A binder for this site on a recombinase family protein from Kribbella has two kinds of chemistry to satisfy. The target's helices present aliphatic and aromatic side chains, which shed water when covered, while the neighboring loops mix in acidic groups and exposed backbone, which need polar partners if they are buried.

The target sequence is: MKLVHGDIMEIREKQKPYVAVYIRELPMMSASDFRRARDGLIRFGQSRGLKVDDIFEEKLESVPDAFTQMIAKLQAVKGNVLIIPGVHHLTGLGNHPMEVLAAFHSYGIEILIAGHVE

The starting design, a 67-residue minibinder, is: SPTLFQVAAELFLRGLARRAPPEARPLVEEARRAAERGDPEGFRRILRVAKERYSPGNPDFRAVFLQ

Modelled complex:
């Protein structure tokens, strides 16, 4: 039951995903904690062979300024990657962070959670 | 079919609307209309006005913006 066209060439070209980081200020996070977390996300991406293209930083008390700007970038290309420190950075974007994750997944965005892999 | 912005904005507005004081509802509806037409700049601008105007007296509403 093998294809007579079993010589299907792998046409997988070089795929350079757009890689974004999203991180928000939290009430208990000092400025130095924030910088460490941000820099850690960049290193997390590097450890996975991903070059971070843009970093979106949300202020503690904000309409979702950085988040909506990030979405404008993510909508242009399929196969995008979003790196976040933890799911709790998405809680301010609706009822449940899992609904946000599901929406991103349905749009073809892969979310990597840096804290999870540790 | 909706864009990712429209989906994400609706999720945010669902949470916001539950905590909006009655006097903020016209601005919440304006933000909803901006989201429906795919206008992120308008969405943010309207929400910023609502936050500034109604957060000081409404801690539950303010909490939405503290994320």
């Amino acid at each position: 039951m093998k294809l007579v066209h079993g010589d299907i060439m792998e046409i997988r070209e070089k795929q350079k995903p757009y890689v974004a980081v999203y991180i928000r200020e939290l009430p208990m996070m000092s400025a130095s904690d924030f910088r460490r977390a941000r820099d850690g996300l960049i290193r997390f991406g590097q450890s996975r062979g991903l070059k971070v293209d843009d970093i979106f930083e949300e202020k503690l008390e904000s309409v979702p300024d950085a988040f909506t700007q990030m979405i404008a970038k993510l909508q242009a290309v399929k196969g995008n990657v979003l790196i976040i420190p933890g799911v709790h950075h998405l809680t301010g974007l609706g009822n449940h962070p899992m609904e946000v994750l599901a929406a991103f997944h349905s749009y073809g965005i892969e979310i990597l959670i840096a804290g999870h892999v540790e | 079919s909706p864009t990712l912005f429209q989906v994400a904005a609706e999720l945010f507005l669902r949470g916001l609307a539950r905590r909006a004081p009655p006097e903020a509802r016209p601005l919440v509806e304006e933000a909803r209309r901006a989201a429906e037409r795919g206008d992120p700049e308008g969405f943010r601008r309207i929400l910023r006005v609502a936050k500034e105007r109604y957060s000081p007296g409404n801690p539950d509403f303010r909490a939405v913006f503290l994320q």

Nothing here has been assayed, and all structures and effects on binding are model predictions. Each candidate is made from the running best and compared with it, beginning with the starting design.

The first candidate makes the changes L4I and L47W. Binder L4, in helix 1, lies against target I71, Q75, A103, F104 and Y107, while L47, in helix 3, rests on target V63. Together they are predicted to diminish binding greatly, and the pair is dropped. No reliable bound arrangement emerges. Isoleucine's branch near the backbone or tryptophan's bulk may spoil the fit, but the two cannot be separated.

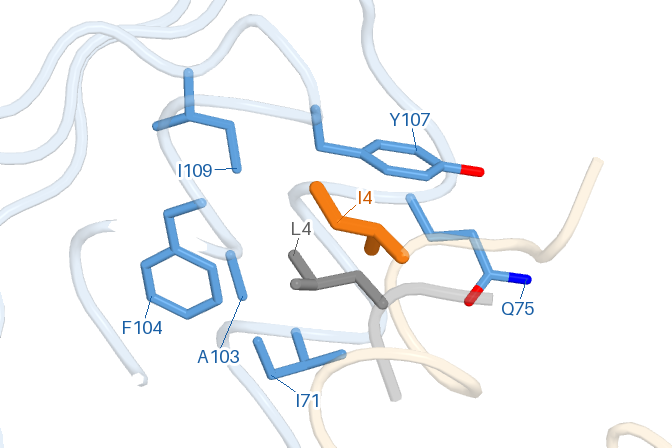
L4I beside target I71, Q75, F104 and Y107, with the old side chain gray, the new one orange and target residues blue. Throughout, dashed lines are the polar contacts of just the one model drawn; the text goes by what most predictions agree on, which may be fewer bonds.

Next come R44L, S55A, G57T and L66R. In helix 3, R44 touches target D65 and hydrogen-bonds to T68. Binder L66, near the chain's end, meets target L60 and E61, and loop residues S55 and G57 have no lasting contact. The set is predicted to boost binding and becomes the running best. L44 spreads across target V63, P64, D65 and T68, and R66 forms a salt bridge with E61, while A55 and T57 stay clear. Nonpolar cover and charge pairing are both plausible contributors.

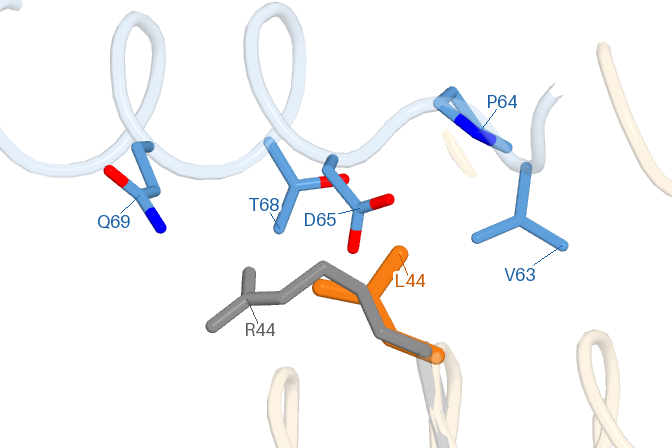
R44L with target V63, P64, D65 and T68.

R62A shortens an arginine in helix 4 that lies along target E61 and forms a salt bridge with it. This change is predicted to diminish binding, so the arginine stays. Alanine makes no persistent contact, and binder R66 loses its own bridge to E61. The glutamate probably favors positive charge nearby, which a methyl group cannot supply.

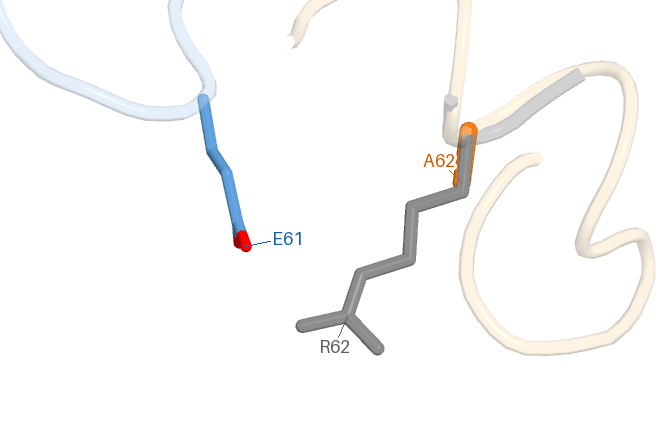
R62A with target E61.

Another candidate combines P2L, F5T, L11S and R48I. The backbone of P2 hydrogen-bonds to target Y107, and F5 rests on T68 while its backbone bonds to Q75. L11 covers target E99 and V100, and R48 touches V63 and pairs with D65. A large drop in binding is predicted, and the set is discarded. The model cannot place this binder with confidence. Losing two hydrophobic side chains from helix 1 along with a salt bridge may be too much at once.

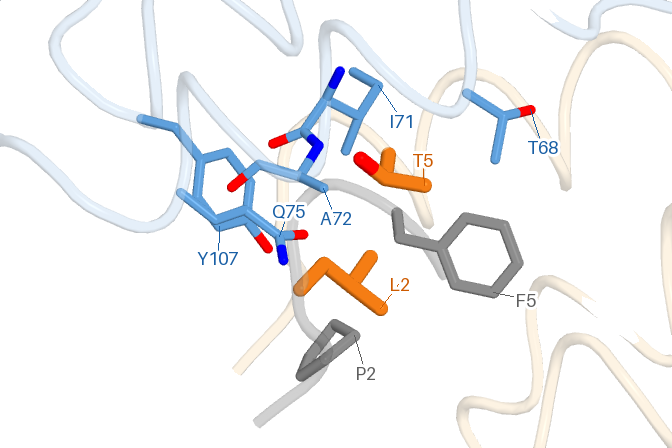
F5T and P2L, laid onto the earlier design's pose, with target T68, I71, Q75 and Y107.

A8M and F12Y both alter helix 1, where A8 only grazes target F67 and I71, and F12 sits on target P64 and L93. The pair is predicted to boost binding and is carried forward. M8 reaches target F67, V100, A103 and F104, while Y12 keeps the old ring's partners. Flexible methionine likely fills hydrophobic space that alanine leaves empty, although tyrosine may share the credit.

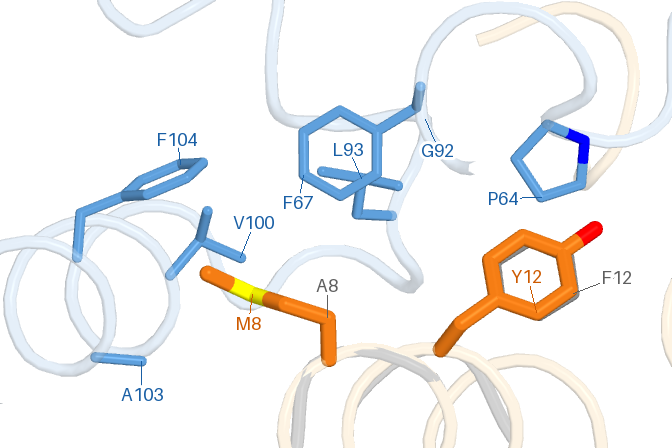
F12Y and A8M with target P64, F67, L93, V100, A103 and F104.

R19Q changes a helix 1 residue with no stable target contact, and L44P replaces the leucine now lying over target P64, D65 and T68. The model expects them to diminish binding, and neither is kept. Q19 remains unengaged, and P44 loses target P64, though binder F5 and P40 pick up contacts. Proline is the likelier cause, since it offers less reach and lacks the backbone NH that helices use for hydrogen bonding.

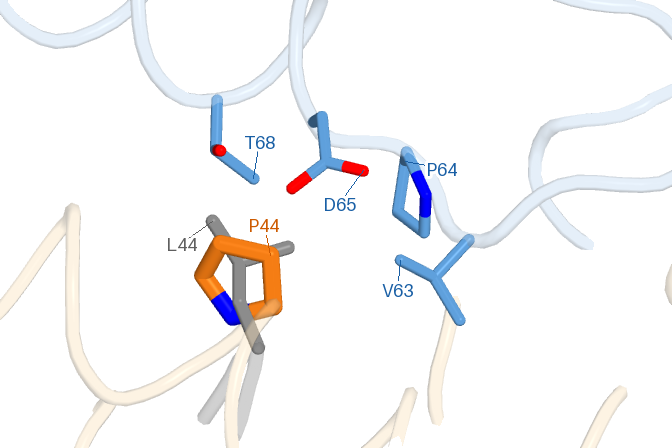
L44P with target V63, P64, D65 and T68.

R19T alters that same unengaged arginine alone. Predicted binding is essentially unchanged, and the running best stands. Threonine finds no steady partner either, suggesting that this position matters little to the interface.

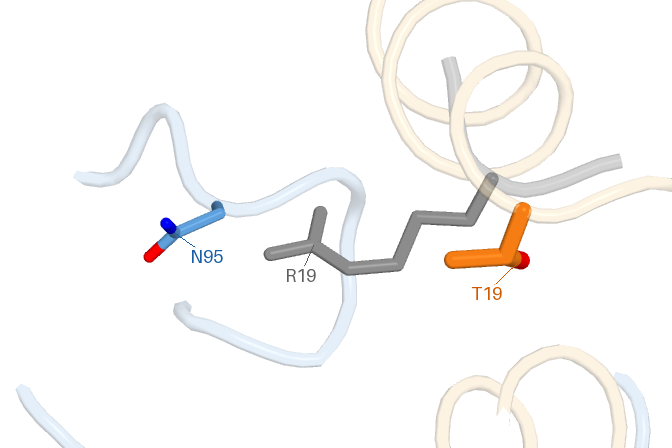
R19T with target N95.

P2A and R48Y replace the proline whose backbone bonds to target Y107 and the arginine that touches target V63 and bridges to D65. Binding is predicted to stay about level, and the pair is not adopted. A2 preserves the backbone bond, which need not depend on the side chain. Y48 only brushes V63, so the lost salt bridge appears dispensable here.

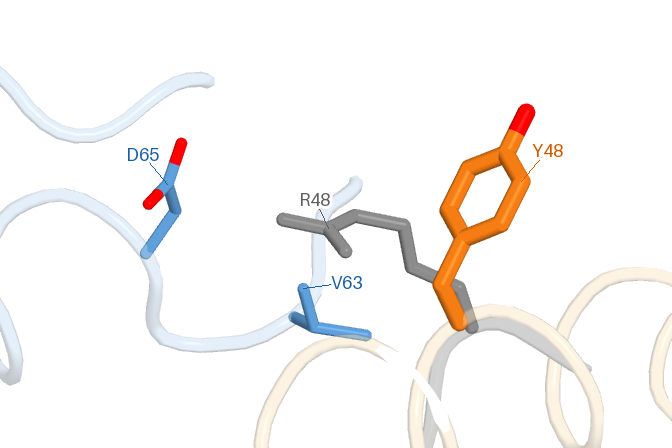
R48Y with target V63 and D65.

L4E and L11H replace two leucines of helix 1, the first set against target I71, Q75, F104 and Y107, the second against E99 and V100. This candidate is predicted to diminish binding sharply and is set aside. E4 retains only Q75 and Y107, and H11 merely skims the surface around target N95 and E99. Placing a carboxylate in a hydrophobic patch is probably costly, though the histidine may add to the loss.

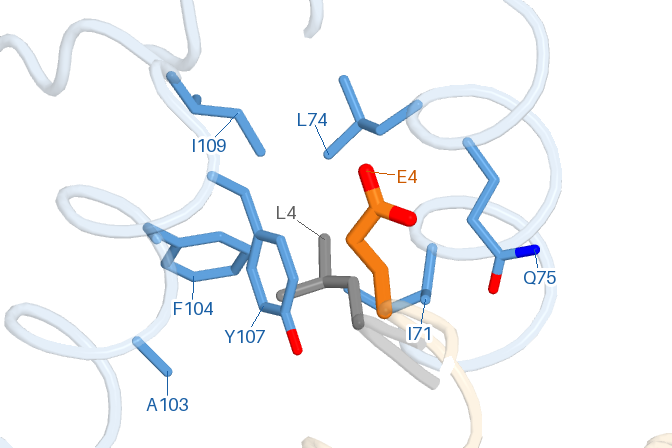
L4E with target I71, Q75, F104 and Y107.

M8V, G15D, P40Q and L44R arrive together. M8 contacts target F67, V100, A103 and F104, and L44 covers P64, D65 and T68. Binder G15 and P40 lie at the fringe, near target G94 and T68 respectively. Diminished binding is predicted, so all four are dropped. V8 reaches only F67, and R44 trades P64 for a hydrogen bond to T68. D15 now touches target G94 and Q40 touches A72, but these gains seemingly fail to offset the lost nonpolar cover.

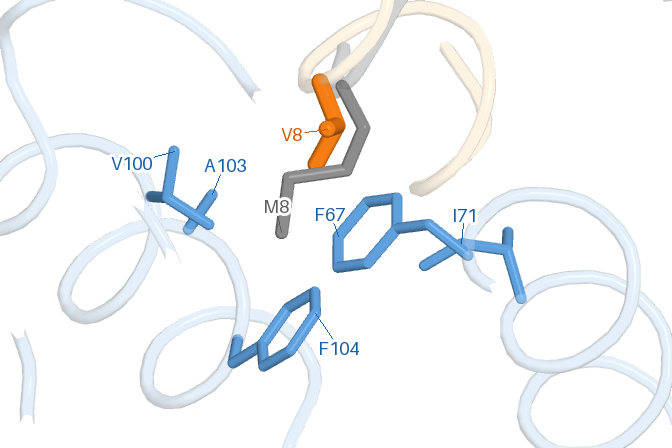
M8V with target F67, I71, V100, A103 and F104.

F5L and L44F exchange aromatic and aliphatic side chains at two positions that both touch target T68, with L44 also meeting P64 and D65. The exchange is predicted to diminish binding greatly and is rejected. Yet L5 contacts target T68 and I71 and keeps its backbone bond to Q75, and F44 lies on V63, P64 and T68. These contacts do not explain so large a loss.

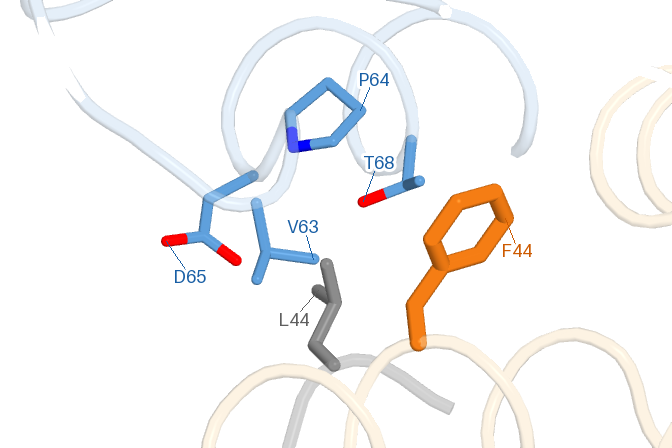
L44F with target V63, P64, D65 and T68.

L11A trims the leucine on target E99 and V100, while K51H replaces a helix 3 lysine that lies against target E61 and bonds to its backbone. The predicted effect on binding is about neutral, leaving the running best in place. A11 has only glancing contacts, while H51 still touches and hydrogen-bonds to E61. Unless histidine compensates, L11 contributes little, which shifts suspicion toward the changes that accompanied L11S and L11H.

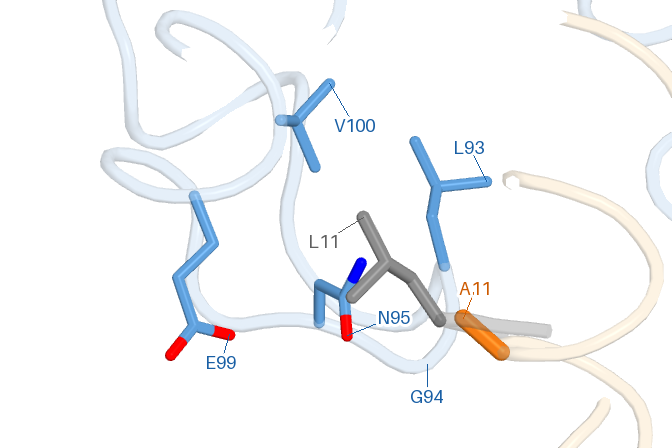
L11A with target L93, G94, N95, E99 and V100.

F65T changes a helix 4 residue that lies across target E61, S62 and V63 and makes backbone-to-backbone hydrogen bonds with the first two. On its own it is predicted to diminish binding, and F65 is retained. Threonine scarcely reaches S62 and V63, and those bonds disappear. The broad ring probably holds the two backbones in position to pair.

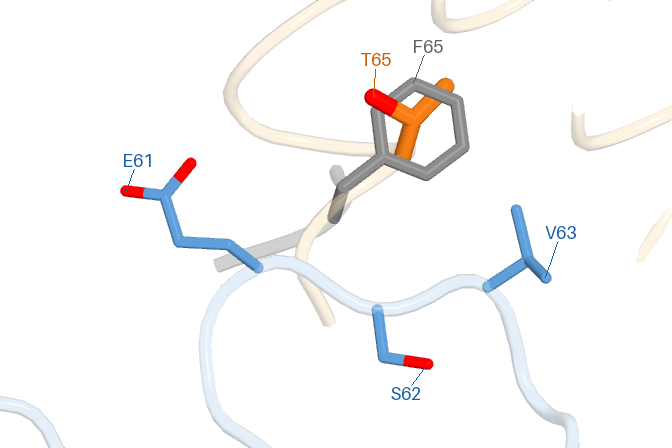
F65T with target E61, S62 and V63.

The next candidate carries Y12F, R18F, K51Y and Q67D. Y12 rests on target P64 and L93, R18 in helix 1 grazes H96, K51 engages E61, and the backbone of the binder's terminal Q67 bonds to target R24. The combination is predicted to diminish binding and goes no further. F12 keeps the same partners, F18 has none, Y51 hydrogen-bonds to E61, and D67 shifts its backbone bonds to target T91 and G92. Losing two positive charges and adding a negative one may hurt at this acidic site, but no single change is isolated.

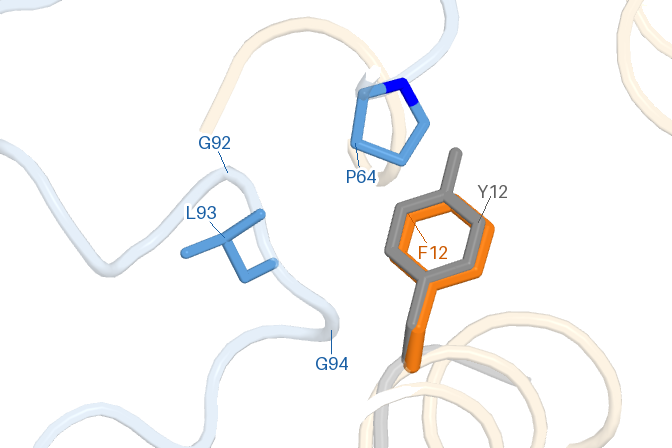
Y12F with target P64, G92, L93 and G94.

R18N alone replaces the arginine that grazes target H96. It is predicted to leave binding much the same and is not taken up. Asparagine makes similarly faint contact with target N95, so little seems gained or lost.

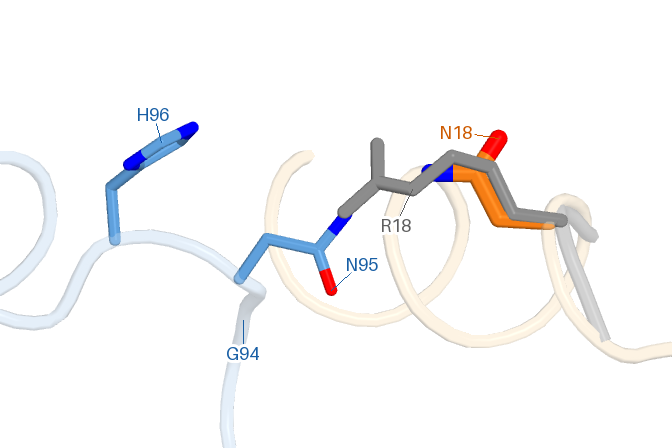
R18N with target G94, N95 and H96.

L4F, L11S, Y12R and R62M span the site. L4 sits among target I71, Q75, F104 and Y107, L11 covers E99 and V100, Y12 meets P64 and L93, and R62 pairs with E61. The prediction is for greatly diminished binding, so the running best holds. F4 touches more of the target, and S11 and R12 form new hydrogen bonds. However, binder M8 loses target A103 and F104, and M62 barely reaches E61. The larger ring may crowd the methionine, and the new polar bonds may not repay the missing salt bridge and the cost of shedding water.

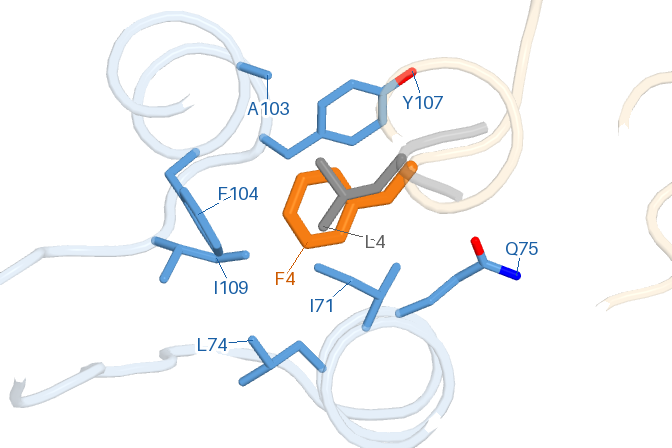
L4F with target I71, L74, Q75, A103, F104, Y107 and I109.

G15K adds a side chain where helix 1 only brushes target G94. This single change is predicted to boost binding and joins the running best. K15 lies along target G92, G94 and N95 and hydrogen-bonds to the backbone of T91. Binder Y12 and R18 gain bonds to target L93 and N95, although binder R14 loses its bridge to E99. Lysine's long chain likely covers the loop while its amine satisfies a carbonyl, and replacing glycine may also steady the helix.

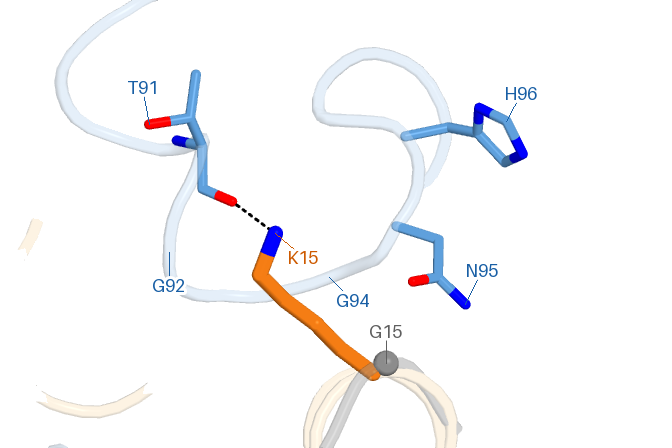
G15K with target T91, G92, G94 and N95.

That candidate is the overall best, carrying A8M, F12Y, G15K, R44L, S55A, G57T and L66R. Its interface is modelled with confidence, and it is predicted to bind far better than the starting design.

Its sequence is: SPTLFQVMAELYLRKLARRAPPEARPLVEEARRAAERGDPEGFLRILRVAKERYAPTNPDFRAVFRQ

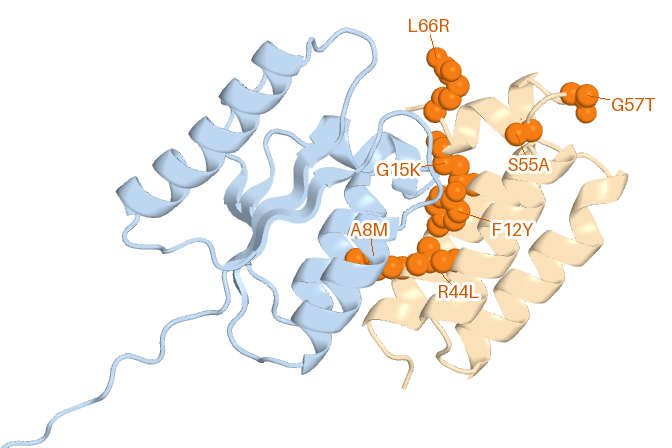
The final complex, with the target pale blue, the binder pale orange and side chains that differ from the start as orange spheres.

Against this target, the predictions favor well-fitted hydrophobic side chains on the helical patch: leucine at binder position 4, phenylalanine at 5 and methionine at 8. Around target V63 and P64, they favor an aromatic ring at binder position 12, leucines at 44 and 47, and phenylalanine at 65. The loops also call for long, basic side chains, with binder R62 and R66 at target E61 and K15 reaching the backbone of target T91. The evidence is clearest for binder positions 15, 62 and 65, each changed alone, while positions 2, 11, 18, 19, 48 and 51 tolerate at least one substitution.

The predictions argue against shortening R62 or F65 and, less directly, against replacing L4, shrinking M8, or putting proline, arginine or phenylalanine at 44. They also caution against choosing a larger side chain merely because it touches more of the target.